# Shaping a nanobody against a DNA ligase BRCT domain

The target was the BRCT domain of DNA ligase from Thermotoga sp.

Target sequence: MKLDILKGLTFAVTGTLKNFTREEIVEFFEKLGAKVVNSVSRNTDYLIVGENPGSKYEKAKMLKVKTMSEEEFLEFVRKRAELKGYNFDE

Starting nanobody, numbered sequentially like the target: EVQLVESGGGVVQPGGSLRLSCAASGFTLSRAINYWYRQAAGIERELIASIARNGSTNYVDSVKGRFTISRDNSENTMYLQMNSLRAEDTGLYYCAAYLFGIGDSVYLRYYWGQGTLVTVSS

Predicted starting complex, target first:
Amino acid sequence: MKLDILKGLTFAVTGTLKNFTREEIVEFFEKLGAKVVNSVSRNTDYLIVGENPGSKYEKAKMLKVKTMSEEEFLEFVRKRAELKGYNFDE
Amino acid sequence: EVQLVESGGGVVQPGGSLRLSCAASGFTLSRAINYWYRQAAGIERELIASIARNGSTNYVDSVKGRFTISRDNSENTMYLQMNSLRAEDTGLYYCAAYLFGIGDSVYLRYYWGQGTLVTVSS
């Protein structure tokens, strides 16, 4: 049931997302093959930054973990799906 | 079949108002991120307003305070209220939706309307 669009990538989320509940974003990551973590470490590939981010944002800066806005994340997913040959308009 | 159909464009004097509509069929509009774009002659299509799944709105500076995006979920229709129109607002206005979902299948798809023309002139 997992796709490989985000396979091999580890994500964390901070702040409030506009397009996902907490449950929805976790399910979205899991179905696309990503690992989701509750705290940022050096092994975190990306931190998704919503509104009013907390201490995870500062920790990501200290650990030099890459960050994305929610909008950047959705575009990242779309482009990666295209590169992997997925066609979702059918 | 997914469709987005814009309406409400027309000719209006500077300072006037128009309300654009975008009726969606084949999907639930509130489960997508919804957008208004515009395209003036000789220019690339530009995003001007958006409404997220949770209802949060965003606008480019040139329309902020004059345009209002909204959504009526019972009619599956999105709107753009345009006030204090200026000559530079002239263009073809498109609605768009970024539909993504999980369930039996995953989809990540942008849908576009055909556009409705807004002309602001004396």

Every structure and outcome here was predicted by computer, and nothing was measured in an assay.

## CDR3 and CDR2 on the target's helices and loops

The first step was Y98E, in the binder's CDR3 loop, where the tyrosine lay against target L74 and hydrogen-bonded to its backbone. Predicted association was on par with the starting design, the running best at this point. The glutamate formed a salt bridge with target R78, which may have offset the lost contacts.

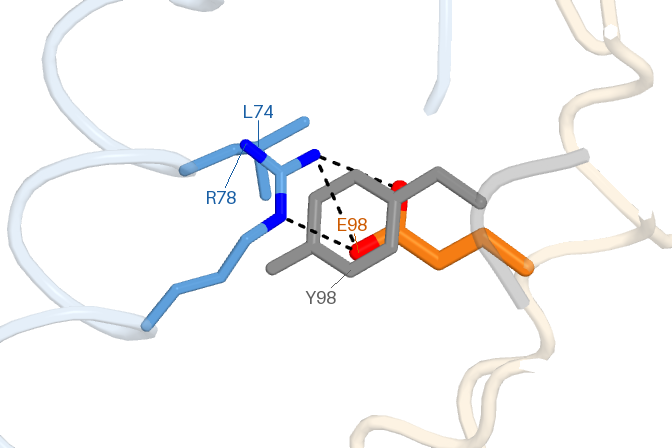
Y98E near target L74 and R78, with the old side chain gray, the new one orange and target residues blue. In every panel, a dashed line is a polar contact in that particular model; some don't hold up in repeat predictions, and the text doesn't count them.

Next came S56W+R109K. S56, in CDR2, rested against target K18, while R109, in CDR3, grazed target D89. The pair was predicted to match the running best. The tryptophan stayed on K18 and the lysine settled against target F88 and D89, with no evident net benefit.

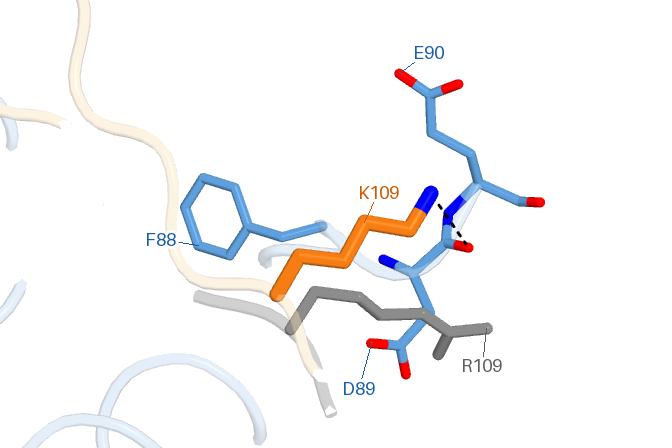
R109K beside target F88, D89 and E90.

R53T replaced a CDR2 arginine that hydrogen-bonded with target N19 and formed a salt bridge with target E24. It was expected to weaken the complex. Threonine kept hydrogen bonds with N19 and added one to the backbone of target K18, but lost the salt bridge. A short, neutral side chain probably could not make up for arginine's reach and charge.

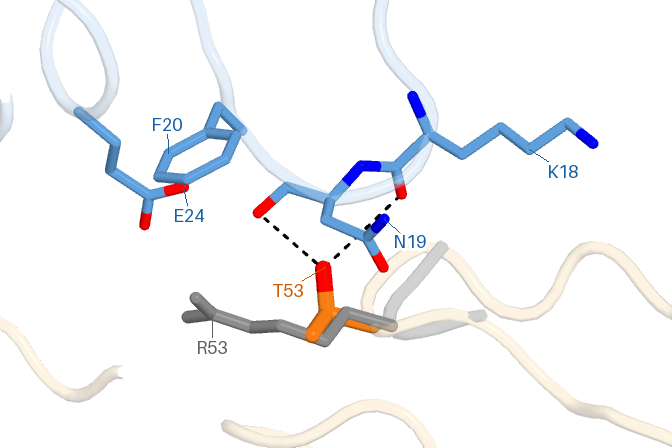
R53T with target K18, N19, F20 and E24.

Y98W put a larger ring in place of the tyrosine on target L74. The mutant was predicted to bind about as well as the running best. Tryptophan touched target L74 and R78 but gave up the hydrogen bond, apparently another even trade.

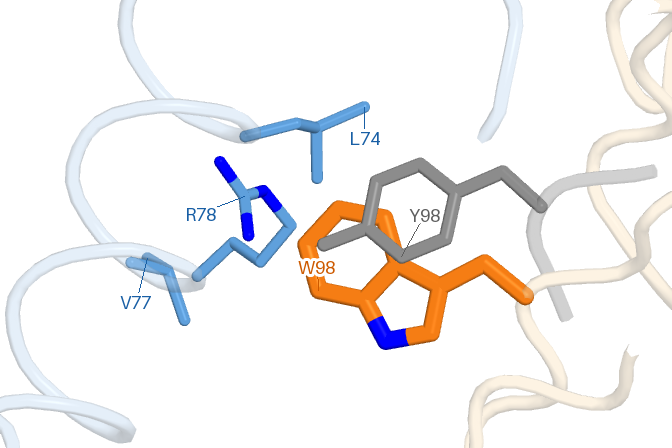
Y98W near target L74, V77 and R78.

I102T changed a CDR3 isoleucine that leaned on target E27. The prediction was probably no real difference in affinity. Threonine only brushed target E24 and E27, but the backbone of binder G103 gained a hydrogen bond to E27, possibly compensating. The starting design remained the running best.

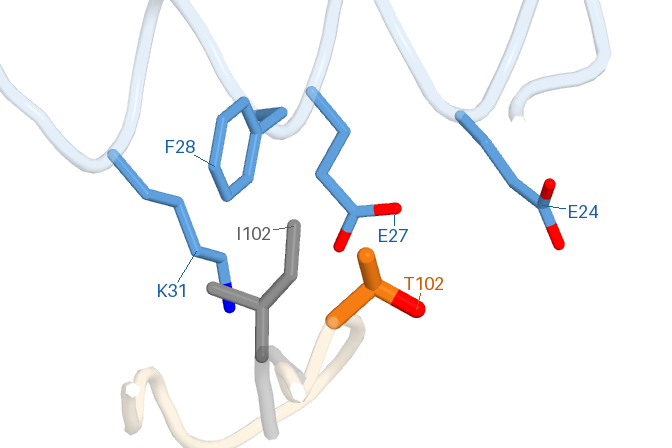
I102T among target E24, E27, F28 and K31.

## The target loops around F88 and K18

R109N shortened the arginine that skimmed target D89. For this binder, predicted association was favored over the running best, and the mutation was carried forward. Asparagine sat against target F88 and hydrogen-bonded to its backbone. A well-placed polar contact was seemingly worth more than a charge loosely held near an acid.

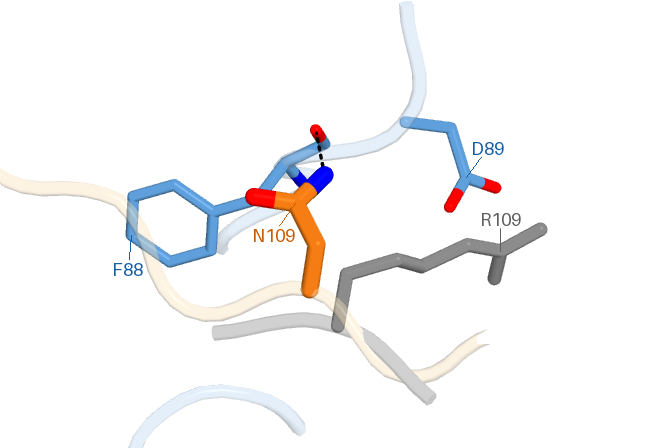
R109N beside target F88 and D89.

A52N+N54D altered two CDR2 residues that touched target K18, with N54 also making a backbone-to-backbone hydrogen bond to it. In predicted binding, the pair matched the running best. N52 added contact and a hydrogen bond with target N19, and D54 preserved the backbone link. The new bond may only have repaid the cost of stripping water from polar groups.

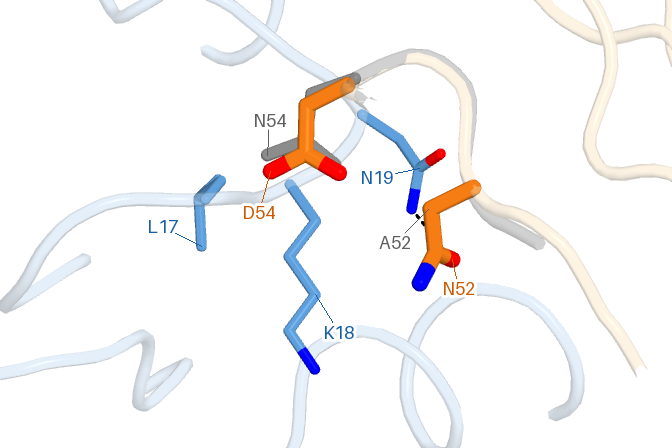
A52N+N54D with target L17, K18 and N19.

N54Q+F100L changed the same asparagine along with a CDR3 phenylalanine that touched target N19, F20, F28 and L74. The combination was expected to weaken the complex. Q54 kept its contacts with target K18, whereas L100 reached only F28. Losing a broad ring among hydrophobic neighbors was the likelier cause, though neither mutation was tried alone.

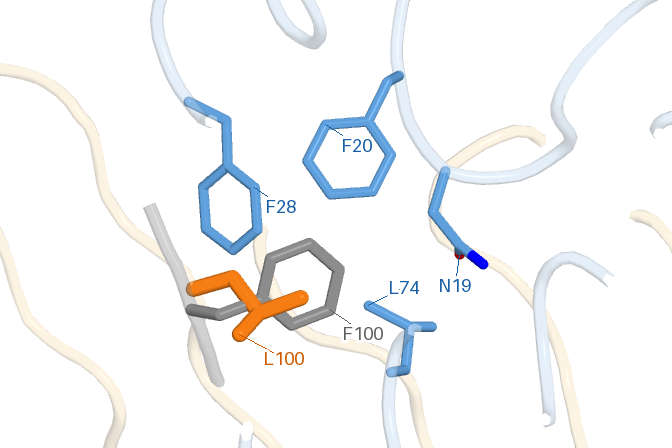
F100L among target N19, F20, F28 and L74.

N54D+N109P changed the asparagines that bonded to the backbones of target K18 and F88. The mutant was predicted to bind less tightly than the running best. The binder shifted, D54 lost the backbone bond, and P109 made no lasting contact. Proline cannot donate a hydrogen bond and restricts loop shape, making it the stronger suspect, since N54D had been tolerated alongside A52N.

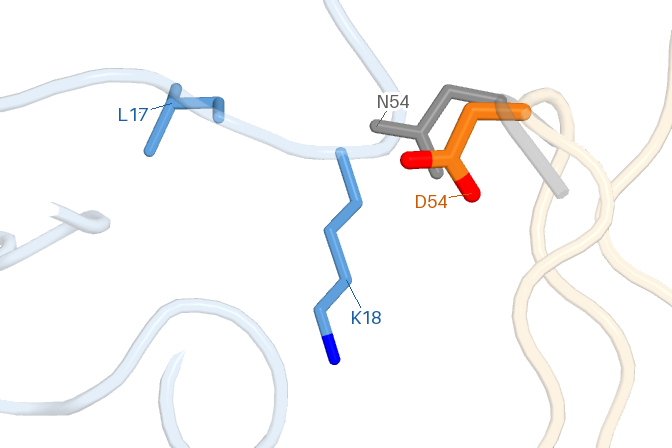
N54D near target L17 and K18.

R53Q+Y111R replaced the arginine on target N19 and a CDR3 tyrosine at the fringe of target E90. The computed verdict was a probable loss in affinity. Q53 lacked arginine's hydrogen bond to the N19 backbone, R111 made only glancing contacts, and binder I102 came away from target E27, F28 and K31. Either mutation could have been responsible. The salt bridge to target E24 was already absent from the running best's model, so its loss was no explanation here.

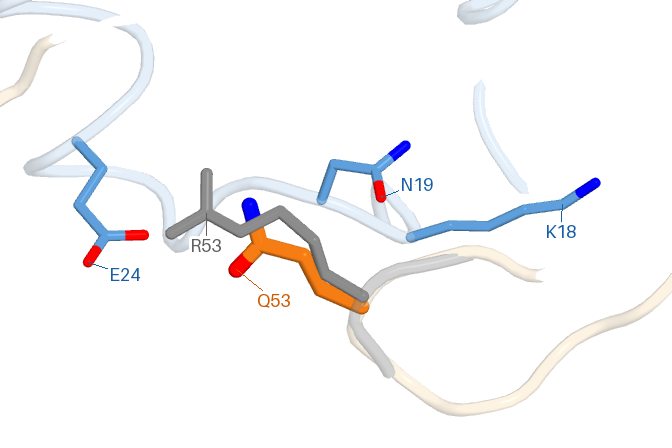
R53Q with target K18, N19 and E24.

## The hydrophobic patch around target F28

V106D+L108K put charges at two CDR3 positions. V106 had touched target L3, K31 and L32, and L108 had touched target F28, V77 and F88. Predicted association was disfavored relative to the running best. The binder moved, leaving D106 without a steady partner and K108 against target E90. Burying charge on a greasy surface is costly, which probably drove the rearrangement.

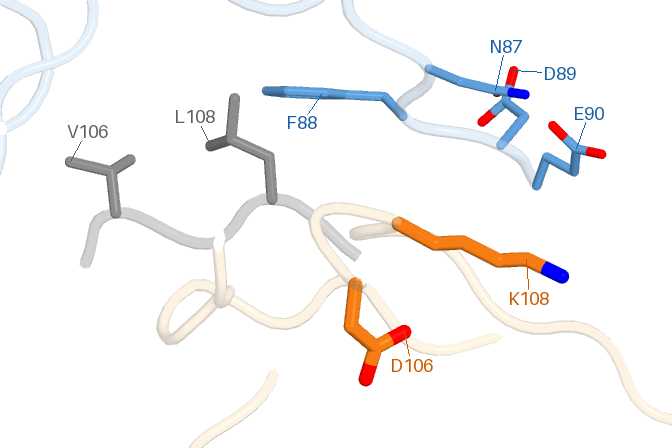
V106D+L108K near target N87, F88, D89 and E90, with the old binder overlaid on the new pose.

R53T+I102L changed the arginine on target N19 and the isoleucine lying across target E27, F28 and K31. The pair was predicted to underperform the running best. T53 lost the hydrogen bond to the N19 backbone, while L102 touched target E24 and F28 and bonded through its backbone to K31. R53T had already fared worse alone, so it may have accounted for the decline.

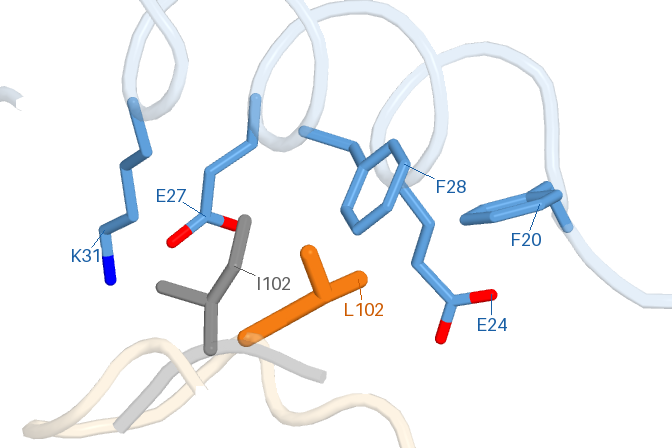
I102L among target F20, E24, E27, F28 and K31.

Y98M+L108I replaced the tyrosine, now on target L74 and R78, and the leucine on target F28, V77 and F88. The pair was expected to strengthen the complex, and both mutations joined R109N in the running best. M98 held on to L74, while I108 kept leucine's partners and added L74 and R78. Binder V106 also reached F28. Isoleucine's branching may have fitted the patch better, but the gain could not be assigned to either mutation.

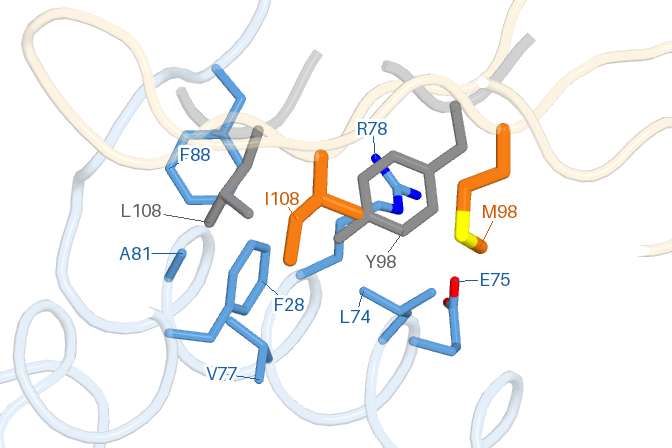
Y98M+L108I with target residues including F28, L74, V77, R78 and F88.

## The CDR2 turn and the flanks of CDR3

N54G removed the side chain from the residue that rested on target K18 and bonded to its backbone. The mutant was predicted to bind far less tightly than the running best. G54 had no stable contact, the binder repositioned, and M98 left target L74. Although the hydrogen bond used only backbone atoms, glycine's flexibility may have unsettled the turn that presented them.

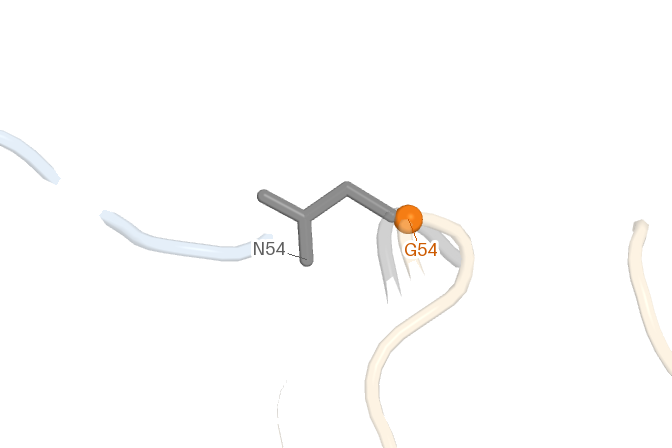
N54G, with the old binder overlaid on the new pose.

N109K exchanged the asparagine bonded to the backbone of target F88. The prediction was a probable gain in affinity, and this became the running best. Lysine lay against target D89 and hydrogen-bonded to its backbone, while binder Y110 gained contact with target E75. Charge alone seemed an unlikely reason, as arginine had done worse than asparagine. Lysine had also brought no gain alongside S56W, so its benefit may have depended on the surrounding residues.

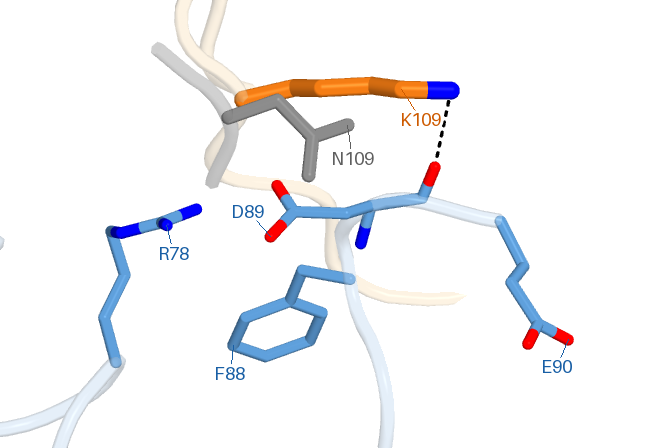
N109K beside target R78, F88, D89 and E90.

Y107W enlarged a CDR3 tyrosine that only grazed target F28 and F88. Predicted association was strongly disfavored relative to the running best. Tryptophan hardly met F88, binder I108 lost a backbone hydrogen bond to target R78, and binder Y110 lost its packing against target E75. The bulkier ring may have disturbed its neighbors in the loop.

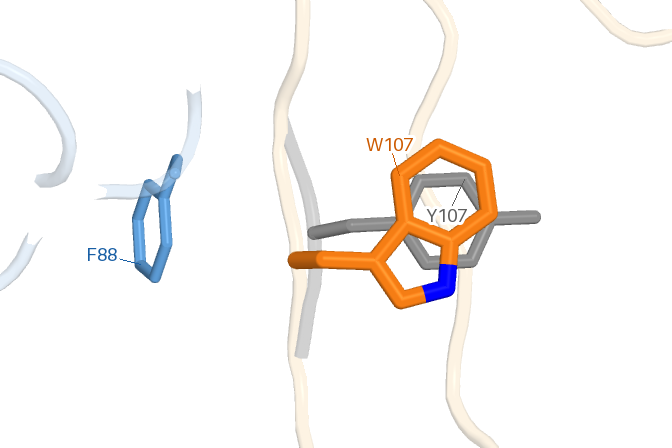
Y107W near target F88.

N54D was then tried alone, at the asparagine on target K18. It was predicted to match the running best and was not kept. Aspartate preserved both the contact and the backbone bond, suggesting that its similar shape sufficed and its charge added little.

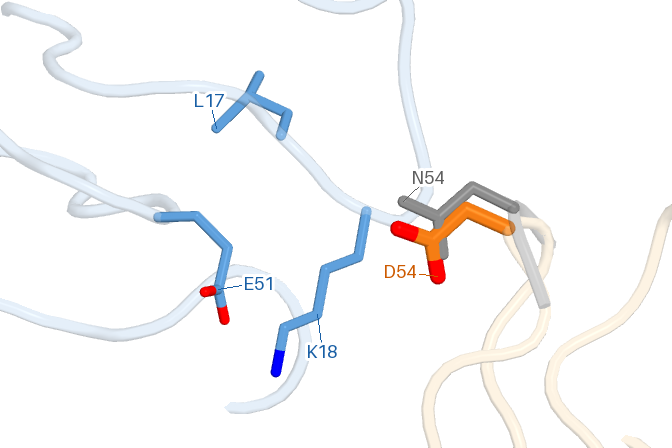
N54D with target L17, K18 and E51.

G101S+Y110R changed a CDR3 glycine that brushed target F28 and the tyrosine that lay on target E75 and R78, hydrogen-bonding to E75. The pair was expected to weaken the complex greatly. S101 still only brushed F28, R110 scarcely reached E75, and binder F100 lost target N19 and F28. Repulsion from R78 or the loss of glycine's backbone freedom could each have contributed.

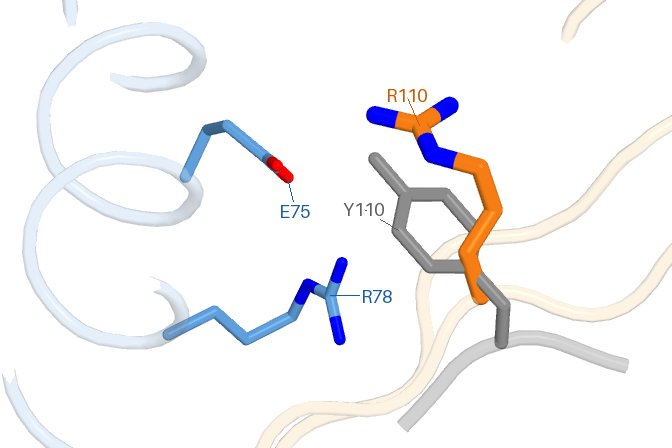
Y110R beside target E75 and R78.

R53Y replaced the arginine that bonded with target N19 and, in this running best, again formed a salt bridge with target E24. The mutant was predicted to bind far less tightly. Its placement on the target was too uncertain for contacts to explain the result, though it agreed with the other attempts to replace R53.

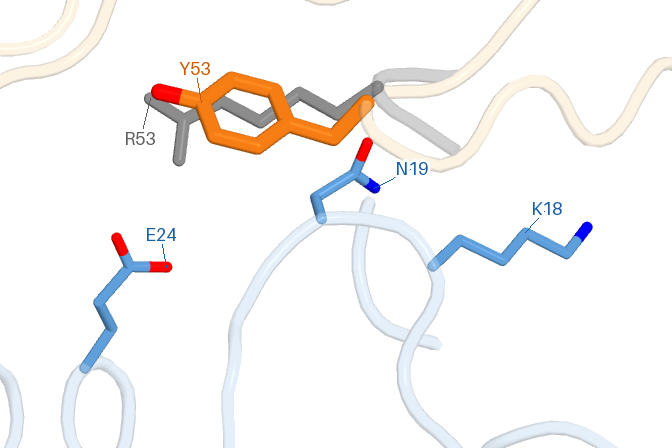
R53Y with target K18, N19 and E24.

## The whole interface

The best design overall carried Y98M+L108I+R109K, with position 109 having passed through asparagine. Its predicted binding was far better than that of the starting design, and its interface was modelled with confidence.

Final sequence: EVQLVESGGGVVQPGGSLRLSCAASGFTLSRAINYWYRQAAGIERELIASIARNGSTNYVDSVKGRFTISRDNSENTMYLQMNSLRAEDTGLYYCAAMLFGIGDSVYIKYYWGQGTLVTVSS

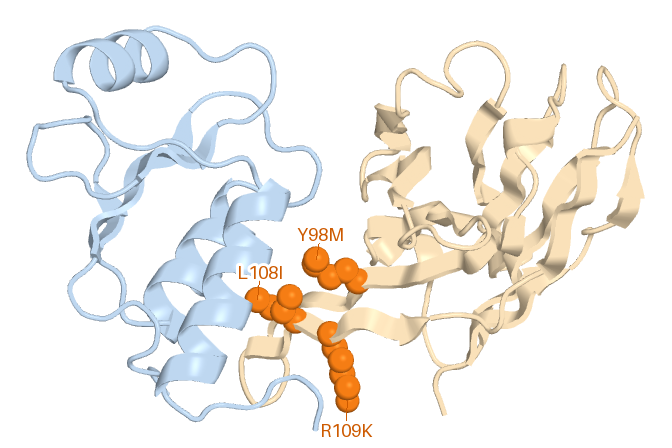
The final complex, with the target pale blue, the binder pale orange and side chains that differ from the start as orange spheres.

The predictions favor a binder that covers the hydrophobic surface around target F28, L74, V77 and F88 with nonpolar CDR3 side chains: a phenylalanine at 100, a valine at 106 and an isoleucine at 108, here accompanied by M98. Position 98 looks forgiving, and 102 tolerated threonine. At the edge, they favor K109 against target D89 and Y110 against target E75 and R78.

In CDR2, they favor arginine at 53, facing target N19 and E24, and asparagine or aspartate at 54, keeping the backbone link to target K18.

They argue against replacing binder R53, placing glycine at 54 or enlarging Y107 to tryptophan. On the less direct evidence of paired mutations, they also discourage charges at 106 and 108, leucine at 100, proline at 109, and G101S combined with Y110R.